How does a small helical protein grip a surface that is both oily and polar? This site on a site-specific integrase from Bacteroidales mixes aromatic rings and methionines with charged side chains and exposed loop backbone. A binder has to cover the greasy parts without stranding polar groups that would otherwise pair with water.

The target sequence: MSTTISVVCYKSKVLKNNESPLMLRICKDGKRKYESIGISILPSLWDFKQNKPTRKCPNKEYIERLIAEKVKVYTDKVIEFKSQEKEFTATSLMEKVNKPVKRKTVQEVFNQYIQELESANRLRYADMYKCTMHSLIKFNKHLDIPFSDMDTIWLKRYGQS

The starting binder, a 63-residue pair of helices: QELSLEEQQKLFKKLLKPLLDDAKKEIDKKYGGLKERPEMYKEAEKFFKEMEKIFIKEKKEQQ

In silico complex, binder last:
């Protein structure tokens, strides 16, 4: 495994407030890709050996939490790719995180079909799909899940009713 | 969880069948049934086939 994910202070770039941006860095196969995590820090408040804020940083714990959350998003995606035996590059990893597959929920799919029928003035057809949607909501309490979340346990539970 | 995609597809179809049957009963009760509204039956069947297609697509993309 040669993929590393970390946050670094990009001290060669100095913003208007004399701070440097914190960048997520992906290293794989000798290539590096960087992305701003949306915050900056004075370089004097960054420990470049440990890649974390110094003890004197006022918002140290908050910044460390943001760093951990950003790193977790990427490490989770790396684990996902490896479990699927998918090959990736530093660039494709960053693209997949920033442009995730847009998964519509079951609710959104129903709403899309209902809206299309209402726009075509086919209100009786739209009412039929609303009834179907309400029957599913009675069983599952909500439809704010993507179809991919309907796993074997979920499907078996519904089938027993 | 060791069901294949085909087995999960079969379970999803079993979920959809009672919903399709309920939709047909509503057409029968409220809109004159198959004789009066045969196109509503076909639209209901088309809708549930599209839901099945979305389910399969998302399961494949999840892998």

All structures and outcomes here are computed, and none has been measured in the lab. Each design is compared with its parent, the best design up to that point. Substitutions are always in the binder, and residues numbered above 63 belong to the target.

## Design 1: Positions 12, 39 and 40

What happens with Phe12 to Ile, Glu39 to Tyr and Met40 to Phe?

Prediction: This design binds worse. In the parent, Phe12 on helix 1 rests against the target's Phe147, Met150 and Leu155. On helix 2, Met40 meets Arg124 and Tyr125, which Glu39 only brushes. The variant has no reliable placement, and the substitutions cannot be judged separately.

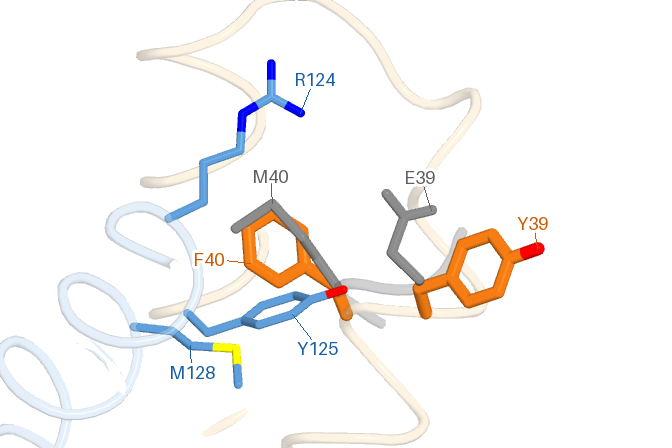
Met40 to Phe and Glu39 to Tyr near Arg124 and Tyr125, with old side chains gray, new ones orange and target residues blue. Here and below, any dashes link polar atoms that lie close in one sampled model; the discussion ignores those that don't recur across predictions.

## Design 2: Positions 43, 55 and 58

How does helix 2 take Glu43 to Lys, Phe55 to Trp and Glu58 to Thr?

Prediction: Binding is worse. Glu43 forms a salt bridge with the target's Arg122, Phe55 lies against Phe147 and Leu155, and Glu58 hydrogen-bonds to the backbone of Phe147 and Ser148. The variant's position is uncertain. Charge reversal beside Arg122 is one suspect among several.

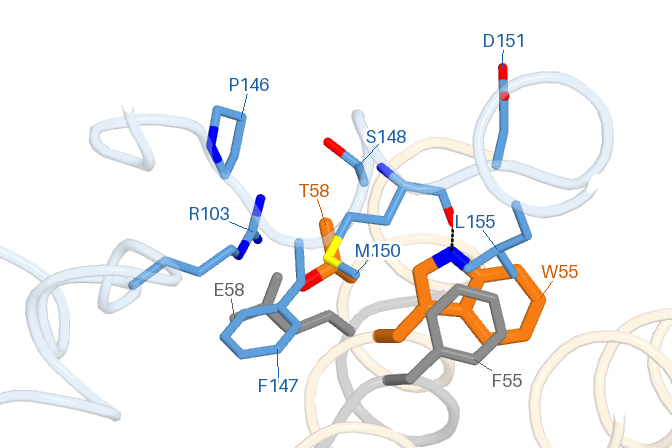
Glu58 to Thr and Phe55 to Trp near target Phe147, Ser148 and Leu155.

## Design 3: Position 58

What about Glu58 to Arg alone?

Prediction: It binds worse than the parent, with no dependable binding geometry. Arginine cannot accept hydrogen bonds as glutamate does, and its positive charge may be unwelcome near the target's Arg103.

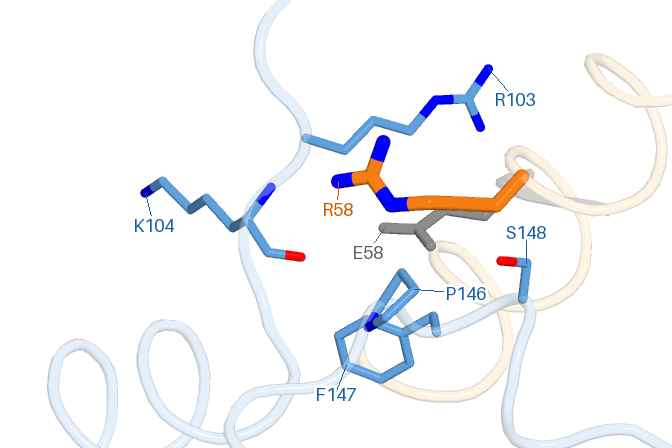
Glu58 to Arg near target Arg103, Phe147 and Ser148.

## Design 4: Position 51

What does Met51 to Gly do?

Prediction: The result is worse binding. Met51 reaches from helix 2 to the target's Phe110 and Phe147. Glycine removes that hydrophobic contact and tends to loosen helices, either of which could explain why no clear complex emerges.

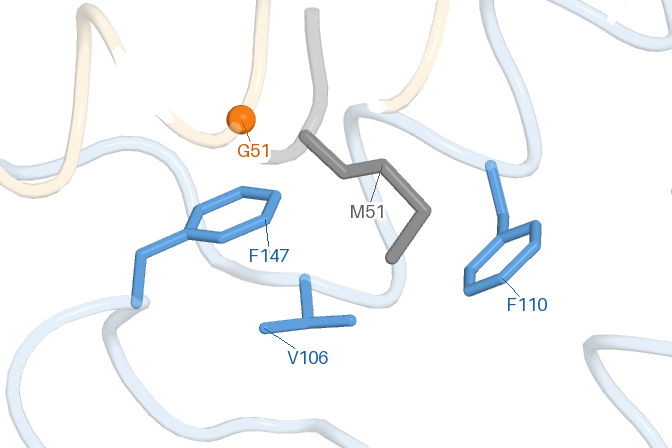
Met51 to Gly beside target Phe110 and Phe147.

## Design 5: Position 55

How does Phe55 to Arg fare?

Prediction: This variant binds worse, and its placement is unresolved. The parent's ring sits against the target's Phe147 and Leu155, nonpolar neighbors that probably offer a charged group little compensation for leaving water.

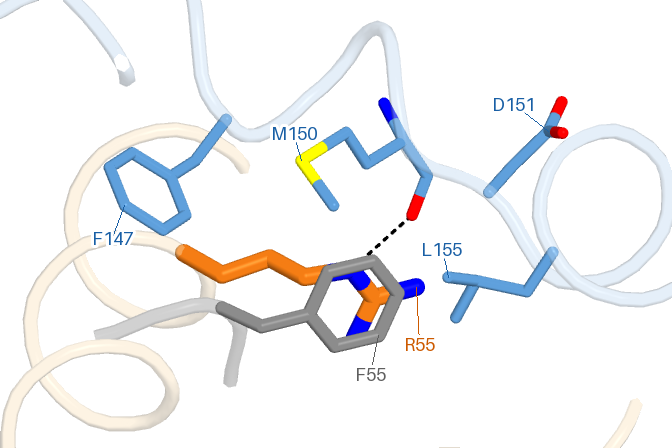
Phe55 to Arg near target Phe147, Met150 and Leu155.

## Design 6: Position 59

What follows from Lys59 to Ala?

Prediction: Worse binding follows. Near the end of helix 2, Lys59 hydrogen-bonds to the backbone of the target's Ser148 and Met150. Alanine has neither the reach nor the donor group, a plausible reason the variant finds no convincing fit.

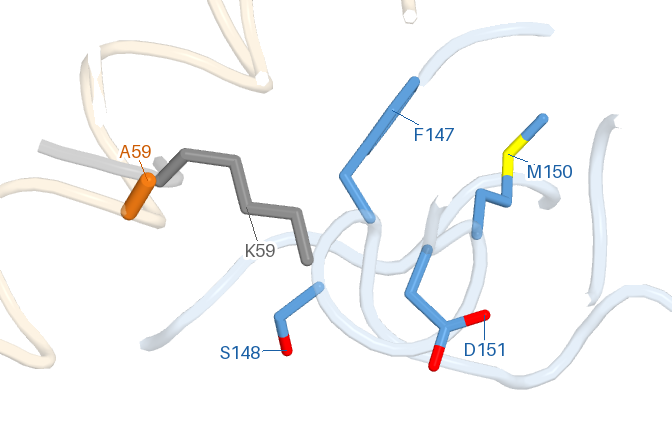
Lys59 to Ala beside target Ser148 and Met150.

## Design 7: Position 63

Does Gln63 to Leu matter?

Prediction: Binding is about the same. The terminal glutamine only grazes the target's Gln84, and leucine finds no lasting partner. Elsewhere, binder Leu19 picks up Ser135 and Tyr31 picks up Asp127, without evident benefit. The starting design remains the parent.

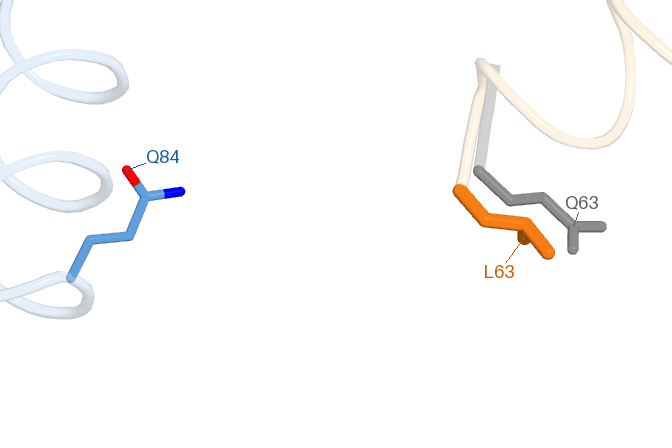
Gln63 to Leu near target Gln84.

## Design 8: Position 15

What is the effect of Leu15 to Ser?

Prediction: The design binds better and becomes the parent. Leucine on helix 1 leans on the target's Trp154 and Tyr158, whereas serine touches Leu155 and hydrogen-bonds to its backbone. Binder Leu11 gains Thr152 and Lys156, and Leu16 gains Tyr158. The small polar side chain may let the helix settle more snugly.

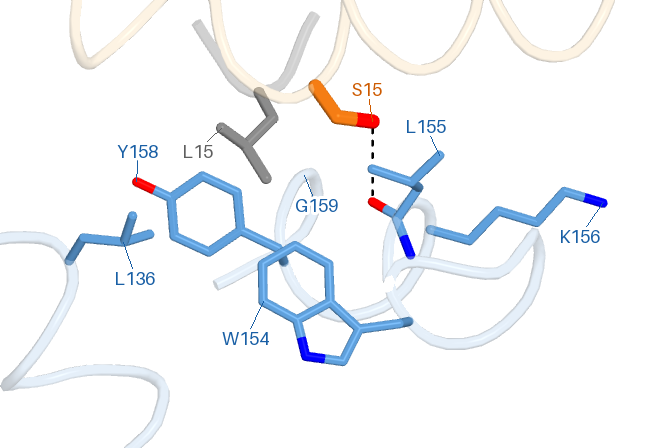
Leu15 to Ser among target Trp154, Leu155 and Tyr158.

## Design 9: Position 59

What if the substitution is Lys59 to Phe?

Prediction: Binding is far worse, and the model gives no trustworthy arrangement. This parent's lysine hydrogen-bonds to the backbone of target Ser148. Phenylalanine lacks a donor, as alanine does, so bulk appears to be no replacement for that polar contact.

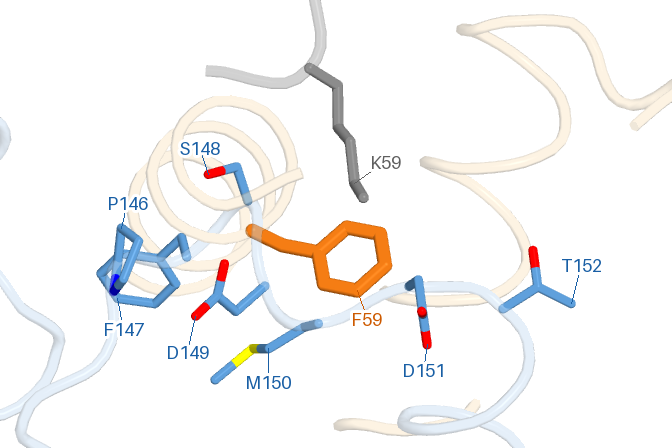
Lys59 to Phe, laid onto the parent's pose, near target Ser148 and Met150.

## Design 10: Positions 20 and 47

How do Leu20 to Thr and Phe47 to Lys work together?

Prediction: The pair binds better, and both are carried forward. Phe47 on helix 2 contacts the target's Phe110, Tyr113 and Tyr129. Lysine keeps both tyrosines, touches Leu117 and forms a salt bridge with Glu116, using its carbon chain as well as its charged tip. On helix 1, Thr20 skims Thr132, where leucine had no stable contact. The salt bridge is an appealing explanation, but neither substitution is tested alone.

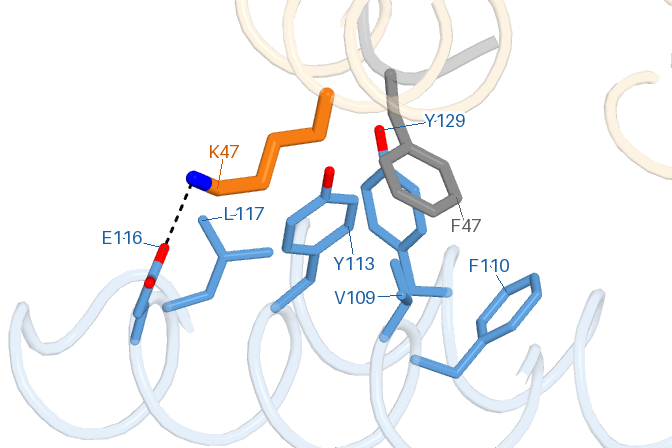
Phe47 to Lys near target Tyr113, Glu116 and Tyr129.

## Design 11: Positions 24, 26 and 59

What comes of Lys24 to Glu, Glu26 to Phe and Lys59 to Thr?

Prediction: This combination binds far worse, with no well-defined complex. On helix 1, Lys24 and Glu26 barely reach the target's Met128 and Cys131, respectively. Losing Lys59's bond to Ser148 fits the earlier results, though the other substitutions may contribute.

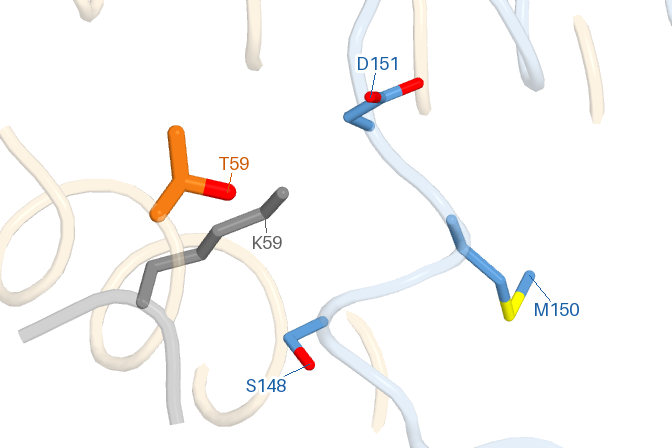
Lys59 to Thr near target Ser148 and Met150.

## Design 12: Position 58

How does the shorter acid compare in Glu58 to Asp?

Prediction: Binding is essentially unchanged, and Glu58 stays. Aspartate still touches the target's Arg103 and Ser148 but gives up the backbone hydrogen bonds to Phe147 and Ser148. Binder Glu61 loses its salt bridge with Arg103, while Leu16 gains Leu136 and Tyr158. Given arginine's result, negative charge may matter more here than those hydrogen bonds.

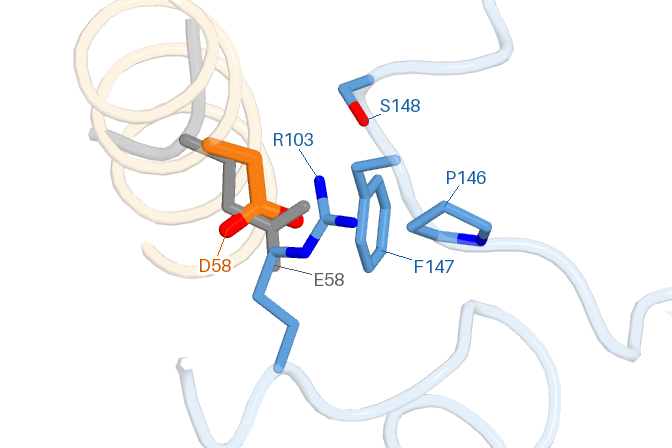
Glu58 to Asp near target Arg103 and Ser148, with the parent laid onto the new pose.

## Design 13: Positions 48 and 51

What do Phe48 to Thr and Met51 to Gln bring?

Prediction: They bring far worse binding and an uncertain placement. Phe48 covers the target's Tyr129 and Thr132, while Met51 nestles among Val109, Phe110, Tyr113, Tyr129 and Phe147. Making both polar probably weakens helix 2's hydrophobic face, though their shares are unknown.

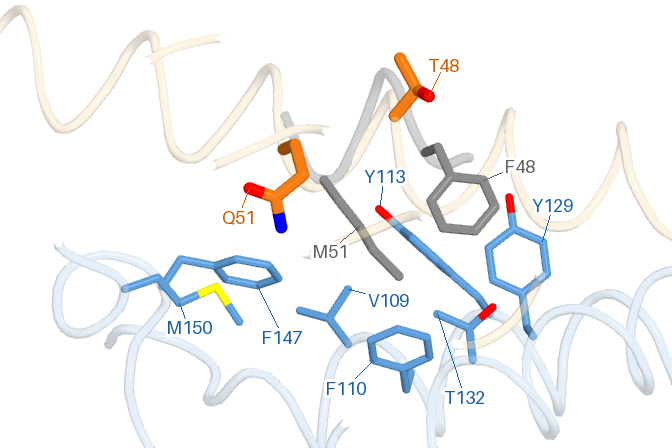
Met51 to Gln and Phe48 to Thr, laid onto the parent's pose, near target Phe110, Tyr129 and Phe147.

## Design 14: Positions 59 and 62

Where do Lys59 to Ser and Gln62 to Ala lead?

Prediction: The design binds worse. Both original residues contact the target's Ser148, and their shorter replacements hardly reach it. Lys59's hydrogen bond disappears, and binder Glu58 also lets go of Ser148, suggesting that this end of helix 2 loosens.

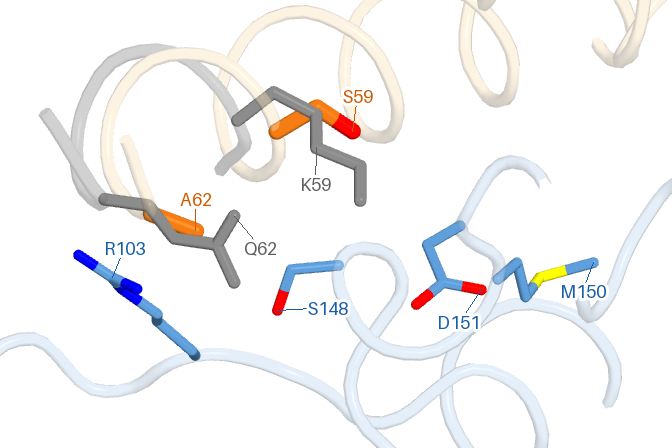
Lys59 to Ser and Gln62 to Ala beside target Ser148.

## Design 15: Position 19

What does Leu19 to Ala change?

Prediction: It binds far better and is the new parent. Leucine on helix 1 presses against the target's Thr132, Ser135, Leu136 and Tyr158, while alanine makes only glancing contact. Binder Leu16 regains Tyr158, and Glu50 meets Tyr113. Relief of crowding is plausible, but the contacts alone do not explain so large a gain.

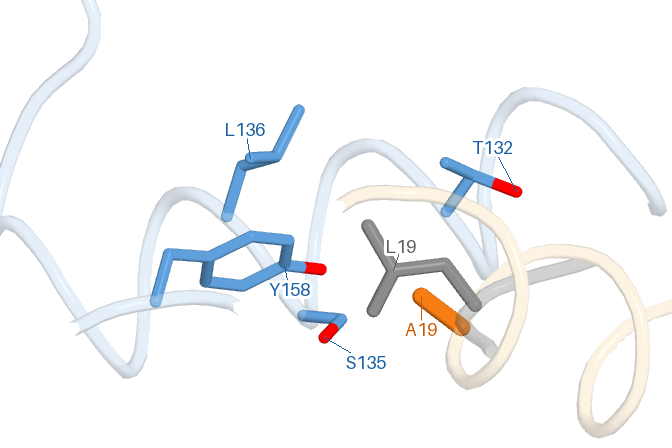
Leu19 to Ala near target Thr132, Ser135 and Tyr158.

## Design 16: Position 15

What does an extra methyl group do in Ser15 to Thr?

Prediction: Threonine binds worse. It touches the target's Leu155 and Tyr158 but lacks serine's hydrogen bond to the Leu155 backbone. Binder Leu16 loses Tyr158, and Lys59 loses a bond to Met150. The branched side chain may keep its hydroxyl from lining up.

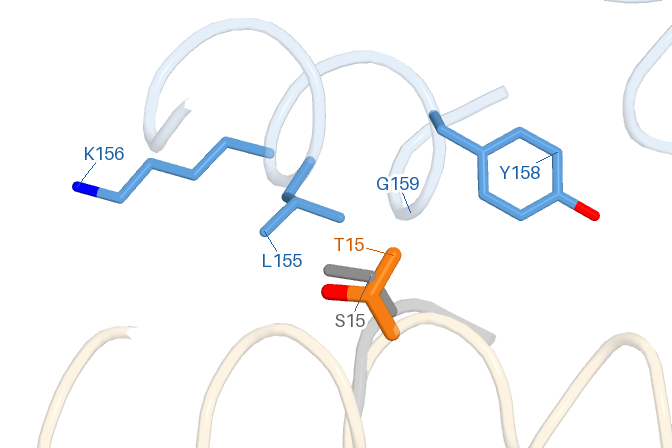
Ser15 to Thr beside target Leu155 and Tyr158.

## Design 17: Positions 12, 19 and 45

How do Phe12 to Trp, Ala19 to Ser and Glu45 to Asp fare?

Prediction: Binding is better, and all three pass into the parent. Trp12 keeps the target's Phe147 and Met150 but drops Leu155. Ser19 stays small while adding hydrogen bonds to Ser135 and Tyr158. Asp45, like the glutamate before it, scarcely touches Tyr129. Nearby in the binder's connecting loop, Gly32 gains a backbone hydrogen bond with Arg124. No single substitution can claim the improvement.

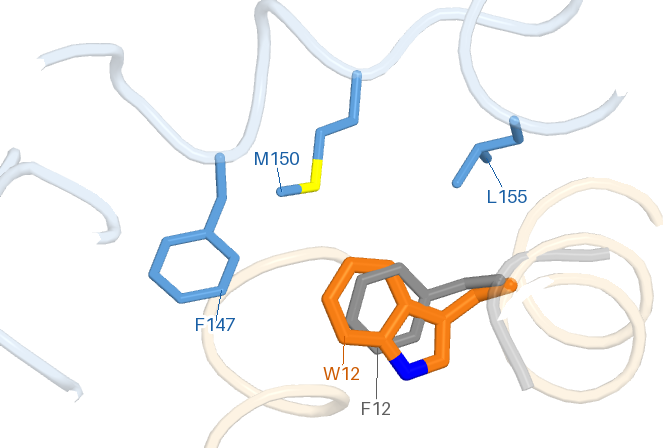
Phe12 to Trp near target Phe147, Met150 and Leu155.

## Design 18: Positions 11, 32 and 61

What happens with Leu11 to Asp, Gly32 to Gln and Glu61 to Gln?

Prediction: This design binds far worse. On helix 1, Asp11 trades leucine's packing against the target's Thr152, Leu155 and Lys156 for a hydrogen bond to Thr152. Gln32 loses the loop's bond to Arg124, Gln61 loses the salt bridge with Arg103, and Ser19 releases Ser135. Any of these losses could contribute.

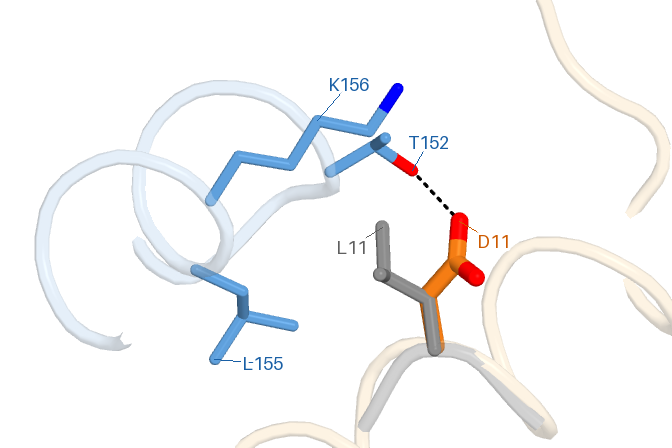
Leu11 to Asp near target Thr152, Leu155 and Lys156.

## What this target wants

Design 17 is the best overall, predicted to bind far better than the start, with a confidently modelled interface. It carries Trp12, Ser15, Ser19, Thr20, Asp45 and Lys47.

Its sequence: QELSLEEQQKLWKKSLKPSTDDAKKEIDKKYGGLKERPEMYKEADKKFKEMEKIFIKEKKEQQ

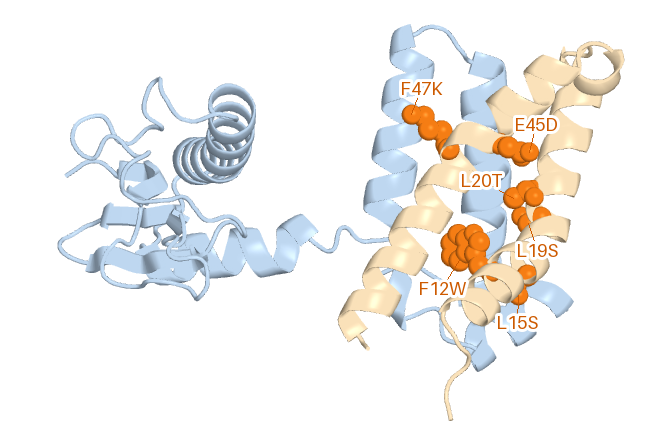
The final complex, with the target pale blue, the binder pale orange and side chains that differ from the start as orange spheres.

The predictions favor a hydrophobic center. Binder Met51 and Phe55, together with an aromatic residue at 12, surround the target's Phe147, while Phe48 and Leu11 cover neighboring surface. Glycine at 51 and arginine at 55 are disfavored, as are the combinations that make 11, 48 or 51 polar.

Facing the target's Leu155 and Tyr158, the models prefer small side chains: serine at 15, and alanine or serine at 19. Leucine is best avoided at both positions, as is threonine at 15.

Around the edges, the predictions favor matched polar partners. The clearest cases are Lys59 reaching the backbone near target Ser148 and an acid, rather than arginine, at 58 near Arg103. Lys47 with Glu116, Glu43 with Arg122 and Glu61 with Arg103 complete the modelled rim, although these binder residues are tested only in combinations.